Student: The target is a DUF7668 domain-containing protein from Acinetobacter.

Target sequence: MNDNLKSLYDEGPQAIPSIWRNTIFEIVEACKNYDIGSYNQIKGIVSIDTDNFEEIISDINTYGEFLISLPDQTWESSQCIWKGDSCWHVFIDLFTISEGKSDLILFLTVEIDKNNSFSFNVNNFYVP

Starting nanobody sequence: EVQLVESGGGLVQAGGSLRLSCVASGITLGNNLMAWYRQPPGNERDWVATIQFGRTKYADSVKGRFTVSRDNAKNTLYLQMNSLEPEDTATYYCWDDNNGIWGQGTLVTVSS

The two are predicted to dock like this:
């Protein structure tokens, strides 16, 4: 395990470990492009049906700005929180073309299984 | 080689019009999030307009005067600029967010 994984179990907010970053980038890319096919092909993703995907996309559309591809800046402020039971709550700062850093947040859950594989489940996009 | 090349800039009188083009090679623009930015002399690069799929959005300073569009058959992004003002003087850049690339820029000068 690298040093980022050790701190993941600490109390309170932690930085997003590098091993999750590409997957999270792919999640945002698929959502910003409204592409359920690409979304469901992401390694480690918890699959989503059309109705639930449209609900998630509706949160983005309601915000009314255009999401851009997730920039490396997000890793300076995005956080994960260990919740116990092999589970983290993950909060990703998003960026839009007109705003730069946005008020819109991606909330997702990451779980680790007995084989040390991670799964990713998008909860929603929201403004805190 | 992946590349965006802007053209159509030049000198124009206030109240005039220009159409900028941004031709992509090595990539297909498709439905990508594409944007126009501009950098006035001595200033930072400012967002102007965005297109993704068929949806568009504009900075307040250009709304109603500028129109962004794309022609996928020509793999080209356009910016139609009408009712130009001296404050529109800038180097205009094309941006493809999906590929993370800028064009080289094309200079627009609007004289009073």

All structures and binding outcomes here are computer predictions, not measurements.

Numbering each chain sequentially, if the binder's Phe53 were swapped to Leu, would you expect stronger or weaker binding?

Tutor: Weaker, by the prediction. Leucine keeps this CDR2 position hydrophobic but gives up the aromatic ring. Neither design can be placed reliably on the target, so contacts cannot explain the drop. The starting design remains the parent.

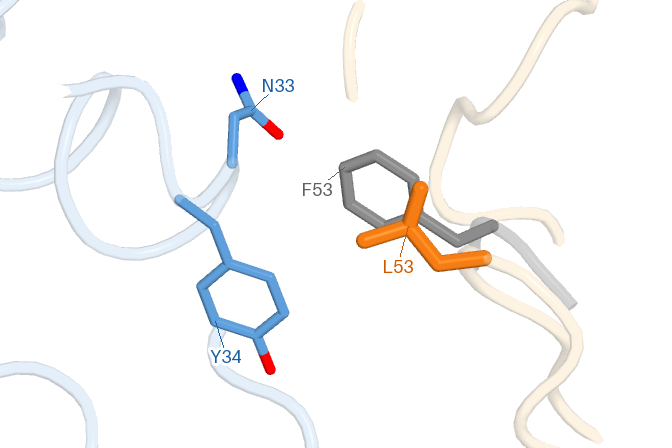
Phe53 to Leu, with the old side chain in gray, the new one in orange, and target Asn33 and Tyr34 in blue. These views use one predicted model apiece and draw its polar contacts as dashes; some don't hold up in repeat predictions, and the text doesn't count them.

Student: Before I order Arg55 to Asn, is it predicted to hurt binding?

Tutor: Yes, predicted binding suffers. A long, positive side chain in CDR2 becomes a short, neutral amide, but there is no trustworthy pose to show why that matters.

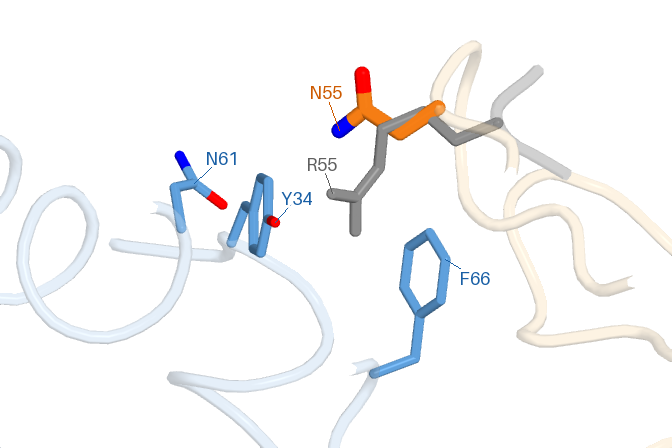
Arg55 to Asn, with target Tyr34, Asn61 and Phe66.

Student: With Lys57 to Leu, would the modelled binder hold on more firmly?

Tutor: No, less firmly in the model. This trades another CDR2 positive charge for a hydrophobic group, and the binder's placement remains uncertain.

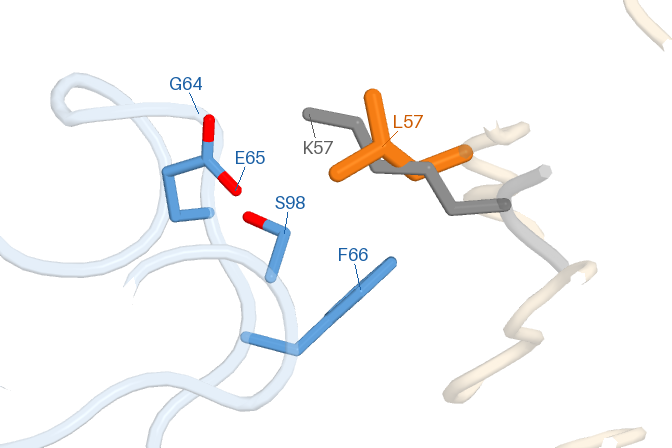
Lys57 to Leu, with target Gly64, Glu65, Phe66 and Ser98.

Student: Does Arg55 to Glu make a weaker predicted binder?

Tutor: Yes, weaker. Both removing and reversing this charge lower predicted binding, which suggests arginine is useful here, though no dependable contacts say how.

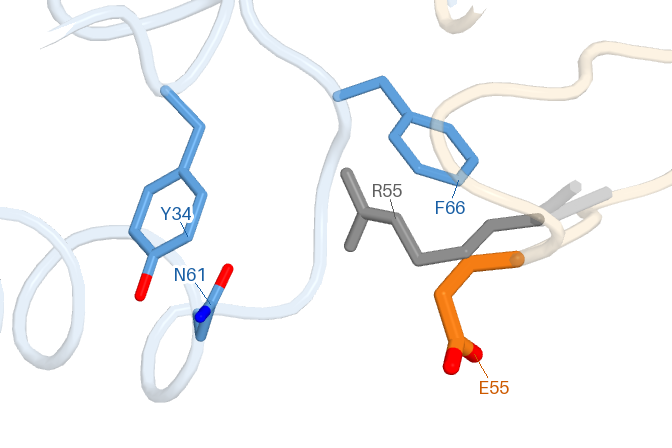
Arg55 to Glu, with target Tyr34, Asn61 and Phe66.

Student: Would you call Thr56 to Asp a stronger or weaker binder?

Tutor: Weaker, as computed. It adds a negative charge to CDR2, but without a settled pose the cause stays open.

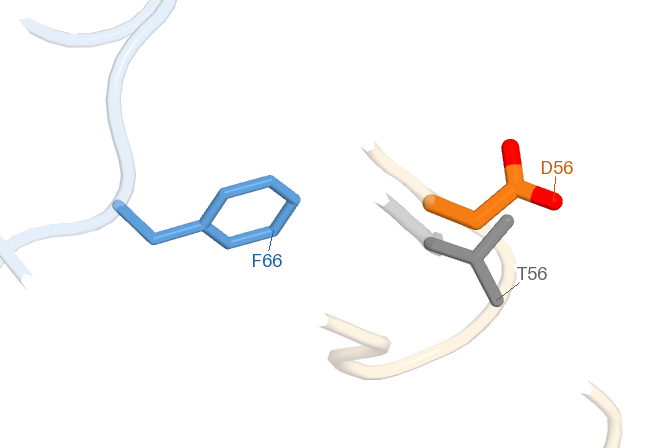
Thr56 to Asp, with target Phe66.

Student: Before Ala35 to Asn goes on my list, should I expect it to hurt?

Tutor: Yes, binding is predicted to suffer. A small CDR1 side chain becomes larger and polar. The complex is too uncertain to show whether size or polarity is responsible, and the starting design is still the parent.

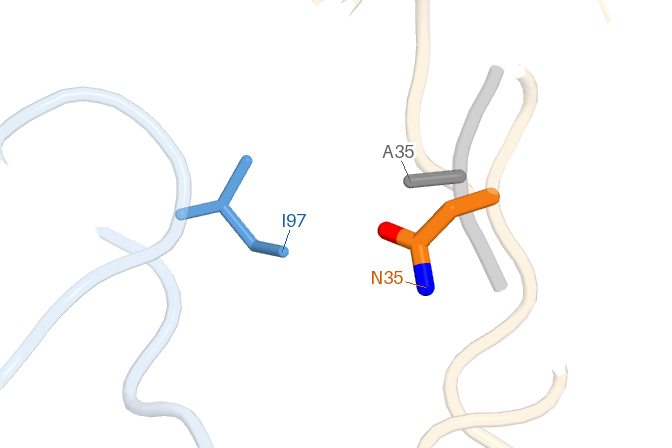
Ala35 to Asn, with target Ile97.

Student: If the binder carried Asn32 to Asp, would it grip the target more firmly?

Tutor: Yes, the prediction is a firmer grip, and this variant becomes the parent. With an acid replacing an amide in CDR1, the binder now takes a well-defined pose. Yet its Asp32 makes no lasting contact with the target, so direct contacts do not explain the gain. An effect on loop shape or longer-range electrostatics is possible.

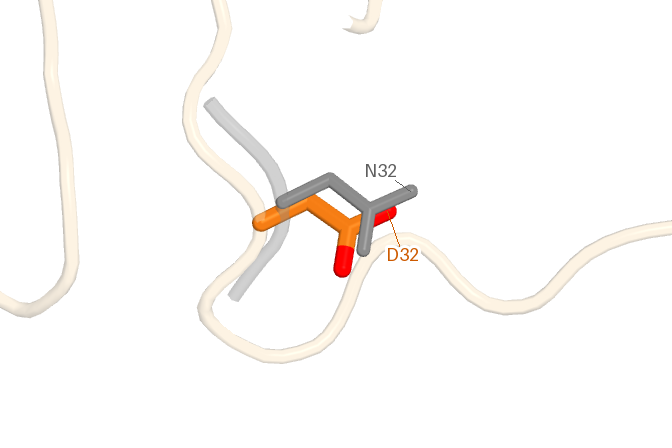
Asn32 to Asp, with no target residue close enough to be drawn.

Student: Does adding Leu33 to Pro make it a weaker binder?

Tutor: No, it is predicted to be stronger. In CDR1, Leu33 rests against target Phe66, whereas Pro33 lies against target Lys32. Elsewhere, binder Lys57 gains packing against target Glu65, while binder Asp97 loses a backbone hydrogen bond to target Ser69. Proline restricts the backbone and may hold the loop in a shape that suits this surface. The parent now carries Asp32 and Pro33.

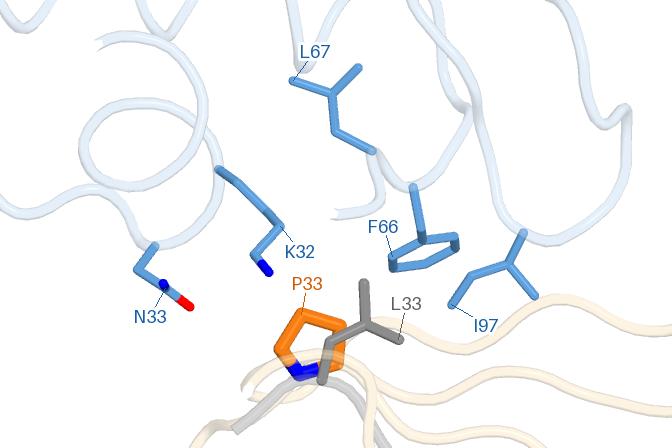
Leu33 to Pro, with target residues including Lys32 and Phe66.

Student: If Asp97 became Asn, would binding be stronger or weaker?

Tutor: Weaker, in the prediction. Asp97 in CDR3 forms a salt bridge with target Lys32, leans on target Ile68, and hydrogen bonds to the backbone and side chain of target Ser69. Asparagine keeps the packing and the backbone bond, but loses the bond to the serine side chain and offers the lysine only a hydrogen bond. Binder Trp95 gains contact with target Ile68 and Ile97, apparently without making up the difference. Since the shape barely changes, the negative charge probably matters.

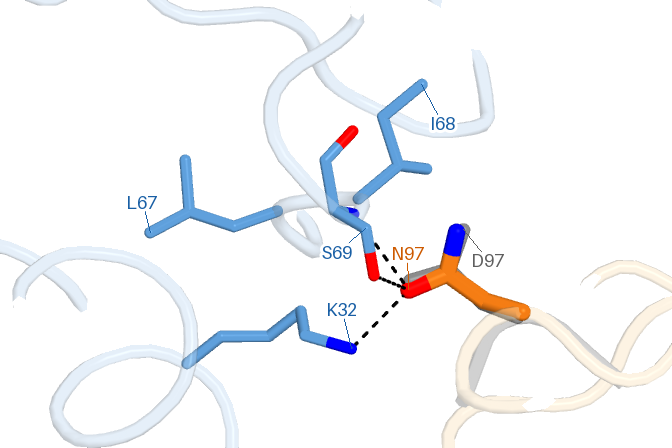
Asp97 to Asn, with target Lys32, Leu67, Ile68 and Ser69.

Student: Before I consider ordering Asp97 to Leu, does it hurt binding?

Tutor: Yes, predicted binding suffers badly, and the binder no longer has a reliable pose. Leucine's side chain can neither pair with target Lys32 nor hydrogen bond to target Ser69. That may be why it costs more than asparagine, which preserves part of the polar network. Asp97 stays.

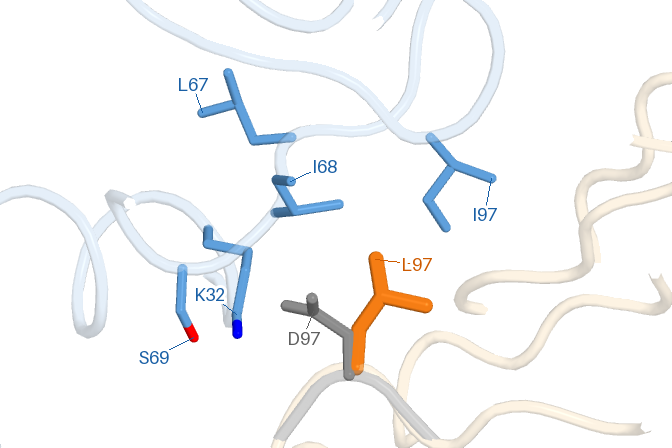
Asp97 to Leu, laid onto the parent's pose, with target residues including Lys32, Ile68 and Ser69.

Student: Would Arg55 to Tyr give a firmer hold?

Tutor: No, the modelled hold is far looser. In the parent, Arg55 lies against target Phe66. Tyrosine can pack against aromatic rings too, yet this variant has no convincing placement. Together with the asparagine and glutamate variants, this suggests a need for arginine's flexible reach, its positive charge, or both.

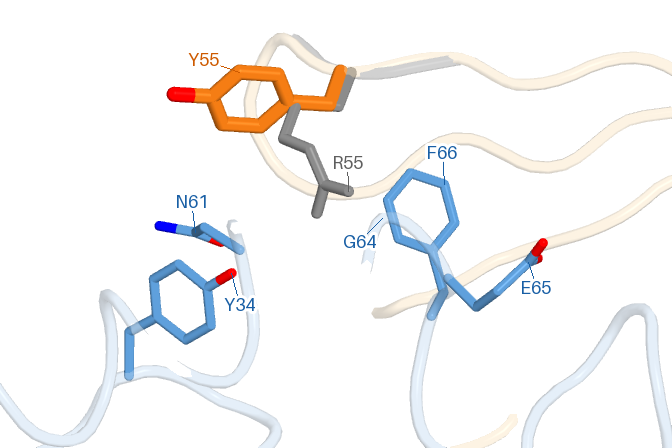
Arg55 to Tyr, with target residues including Tyr34, Asn61 and Phe66.

Student: Does Asn98 to Arg weaken the binder?

Tutor: Yes, it is computed to be weaker. Asn98 in CDR3 hydrogen bonds to target Lys32 and Asn33, while arginine finds no consistent partner. Binder Asn31 now touches target Asn33, and binder Asp32 forms a salt bridge with target Lys32 but also sits near the like charge of target Glu29. Binder Lys57 loses its packing against target Glu65. The rearrangement seems a poor trade for the short amide's bonds.

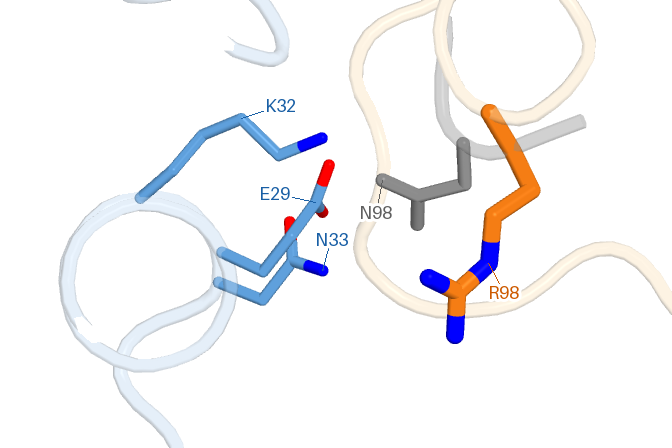
Asn98 to Arg, with target Glu29, Lys32 and Asn33.

Student: With Lys57 to Val, would you call the result stronger or weaker?

Tutor: Much weaker, by the prediction. The parent's Lys57 lies along target Glu65 and Phe66 and forms a salt bridge with that glutamate. Valine has neither the length nor the charge, and the pose becomes uncertain. The earlier leucine variant also fits the idea that hydrophobicity alone is not enough here.

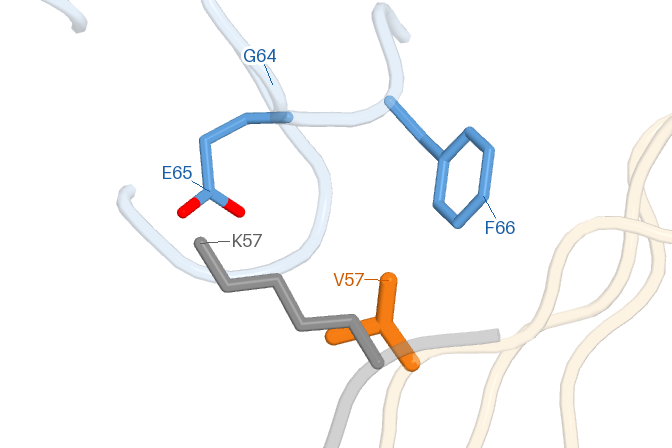
Lys57 to Val, with target Gly64, Glu65 and Phe66.

Student: Before I put Phe53 to Ile on the order sheet, does it harm binding?

Tutor: Yes, predicted binding falls sharply. The binder's Phe53 sits against target Tyr34, and with isoleucine no dependable pose remains. Leucine also falls short here, so a flat aromatic ring probably suits that tyrosine better than a branched side chain does.

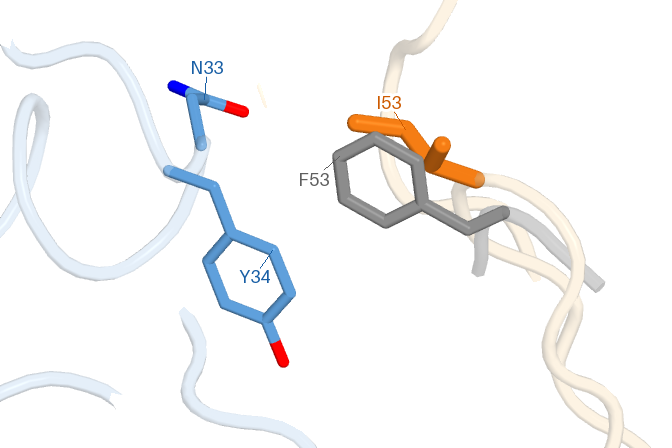
Phe53 to Ile, with target Asn33 and Tyr34.

Student: If the parent carried Thr50 to Ala, would it hold the target more firmly?

Tutor: Yes, far more firmly in the model. At this CDR2 position, both threonine and alanine nestle against target Phe66 and Ile97. The new contact is elsewhere: binder Lys57 gains a hydrogen bond to the backbone of target Gly64. Removing some bulk and a hydroxyl may let the binder settle more comfortably onto this hydrophobic patch. Ala50 joins Asp32 and Pro33 in the parent.

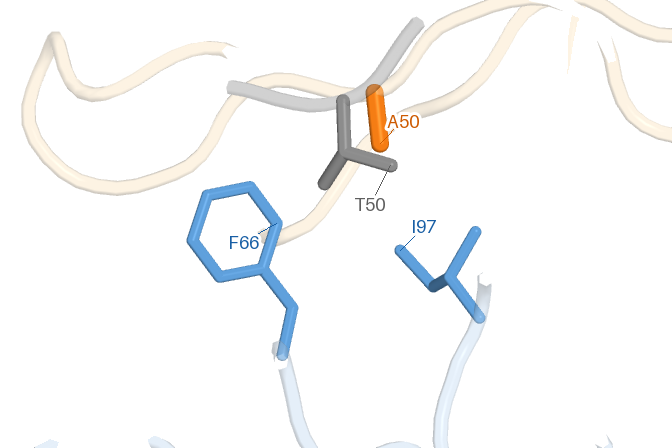
Thr50 to Ala, with target Phe66 and Ile97.

Student: Does Asn98 to Pro make this parent a weaker binder?

Tutor: Yes, it is predicted to be much weaker. Proline has no side-chain amide to bond with target Lys32 and Asn33, and only grazes target Glu29 and Ser69. Binder Asp32 picks up a salt bridge with target Lys32 and a hydrogen bond to target Asn33, but again approaches the negative Glu29. Those contacts appear not to replace what Asn98 provides.

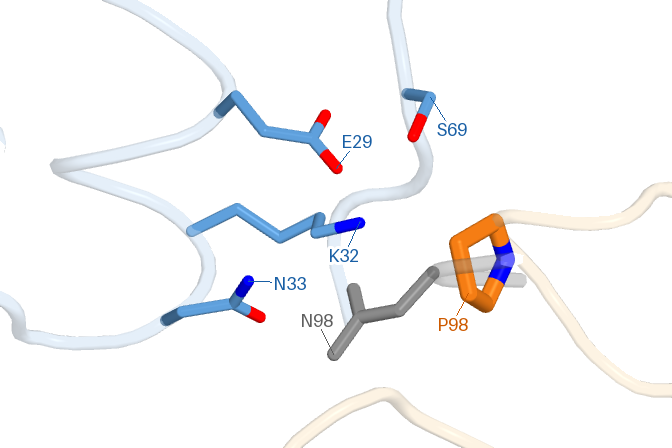
Asn98 to Pro, with target Glu29, Lys32, Asn33 and Ser69.

Student: And would Asn98 to Lys be stronger or weaker?

Tutor: Far weaker, as modelled. Like arginine, lysine loses the bonds to target Lys32 and Asn33 and makes no stable contact of its own. The drop comes even though binder Asp32 bonds to target Asn33 and binder Trp95 meets target Ile68 and Ile97. Neutral proline also does poorly, so the lost amide is a likelier common cause than added positive charge.

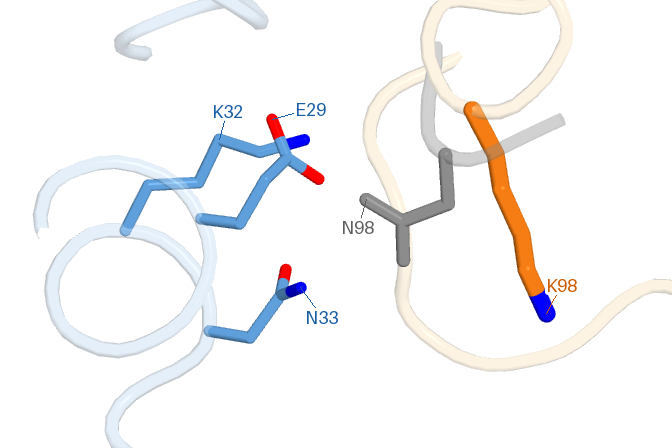
Asn98 to Lys, with target Glu29, Lys32 and Asn33.

Student: Before I order Phe53 to Tyr, should I expect it to hurt binding?

Tutor: Yes, predicted binding suffers. Tyrosine preserves the packing against target Tyr34 and adds a hydrogen bond to the backbone of target Asn33, so the contacts do not explain the loss. Perhaps taking the hydroxyl out of water costs more than the new bond returns.

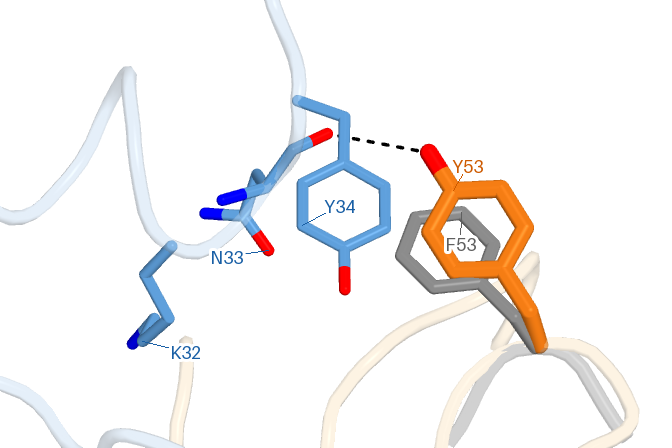
Phe53 to Tyr, with target Lys32, Asn33 and Tyr34.

Student: With Pro33 to Lys, would the binder hold on more firmly?

Tutor: No, it is expected to hold much less firmly. The parent's Pro33 rests against target Lys32, while the variant cannot be placed with confidence. Lysine would bring a positive charge near another and release proline's restraint on the loop, and either could contribute. Pro33 stays.

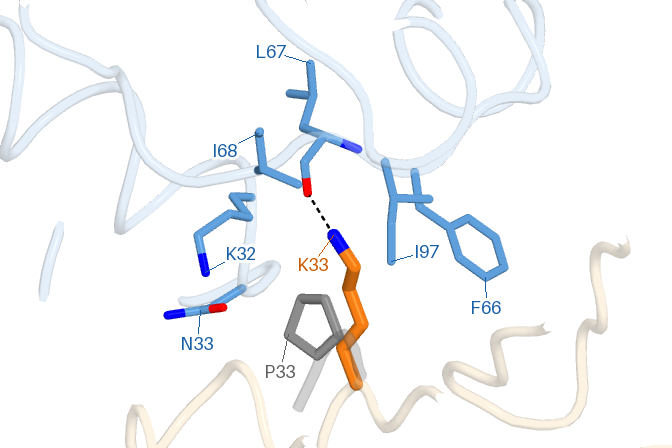
Pro33 to Lys, with target residues including Lys32, Asn33 and Phe66.

Student: Which design comes out best overall?

Tutor: The one combining Asn32 to Asp, Leu33 to Pro and Thr50 to Ala. It is predicted to bind far better than the starting design, and its interface is modelled with confidence.

Final sequence: EVQLVESGGGLVQAGGSLRLSCVASGITLGNDPMAWYRQPPGNERDWVAAIQFGRTKYADSVKGRFTVSRDNAKNTLYLQMNSLEPEDTATYYCWDDNNGIWGQGTLVTVSS

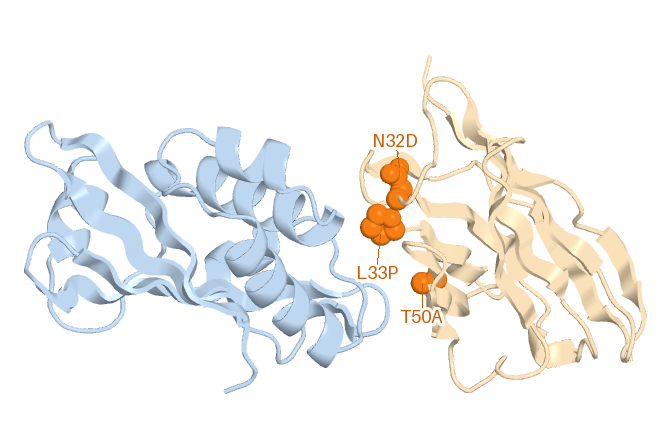
The whole final complex, with the target in pale blue, the binder in pale orange, and side chains that differ from the start as orange spheres.

Student: What does this target want from a binder?

Tutor: The predictions favor compact, nonpolar side chains against target Phe66 and Ile97. Binder Ala50 touches both, and binder Ala35 touches Ile97. The binder's framework Trp47 also covers target Ile97 and Ser98, while its Gln52 meets target Phe66 and bonds to the backbone of target Lys32, though no variant tests those two positions.

Elsewhere in CDR2, they favor phenylalanine at 53 against target Tyr34, and long, positive side chains at 55 and 57. In the final design, Arg55 and Lys57 both lie against target Phe66. The arginine hydrogen bonds to target Tyr34 and Asn61, and the lysine pairs with target Glu65 and bonds to the backbone of target Gly64.

Around target Lys32, they favor binder Pro33 for packing and short, polar CDR3 residues: Asp97 for its salt bridge and its bonds to target Ser69, and Asn98 for its bonds to target Lys32 and Asn33. Aspartate is also favored at binder position 32, despite having no steady partner.

They disfavor removing the charge at binder positions 55, 57 or 97, putting larger polar residues at 35 or 50, or placing aspartate at 56 or lysine at 33. They also argue against trading Phe53 for a branched side chain or tyrosine, and against replacing Asn98 with proline or a long, positive residue, even when new contacts appear elsewhere.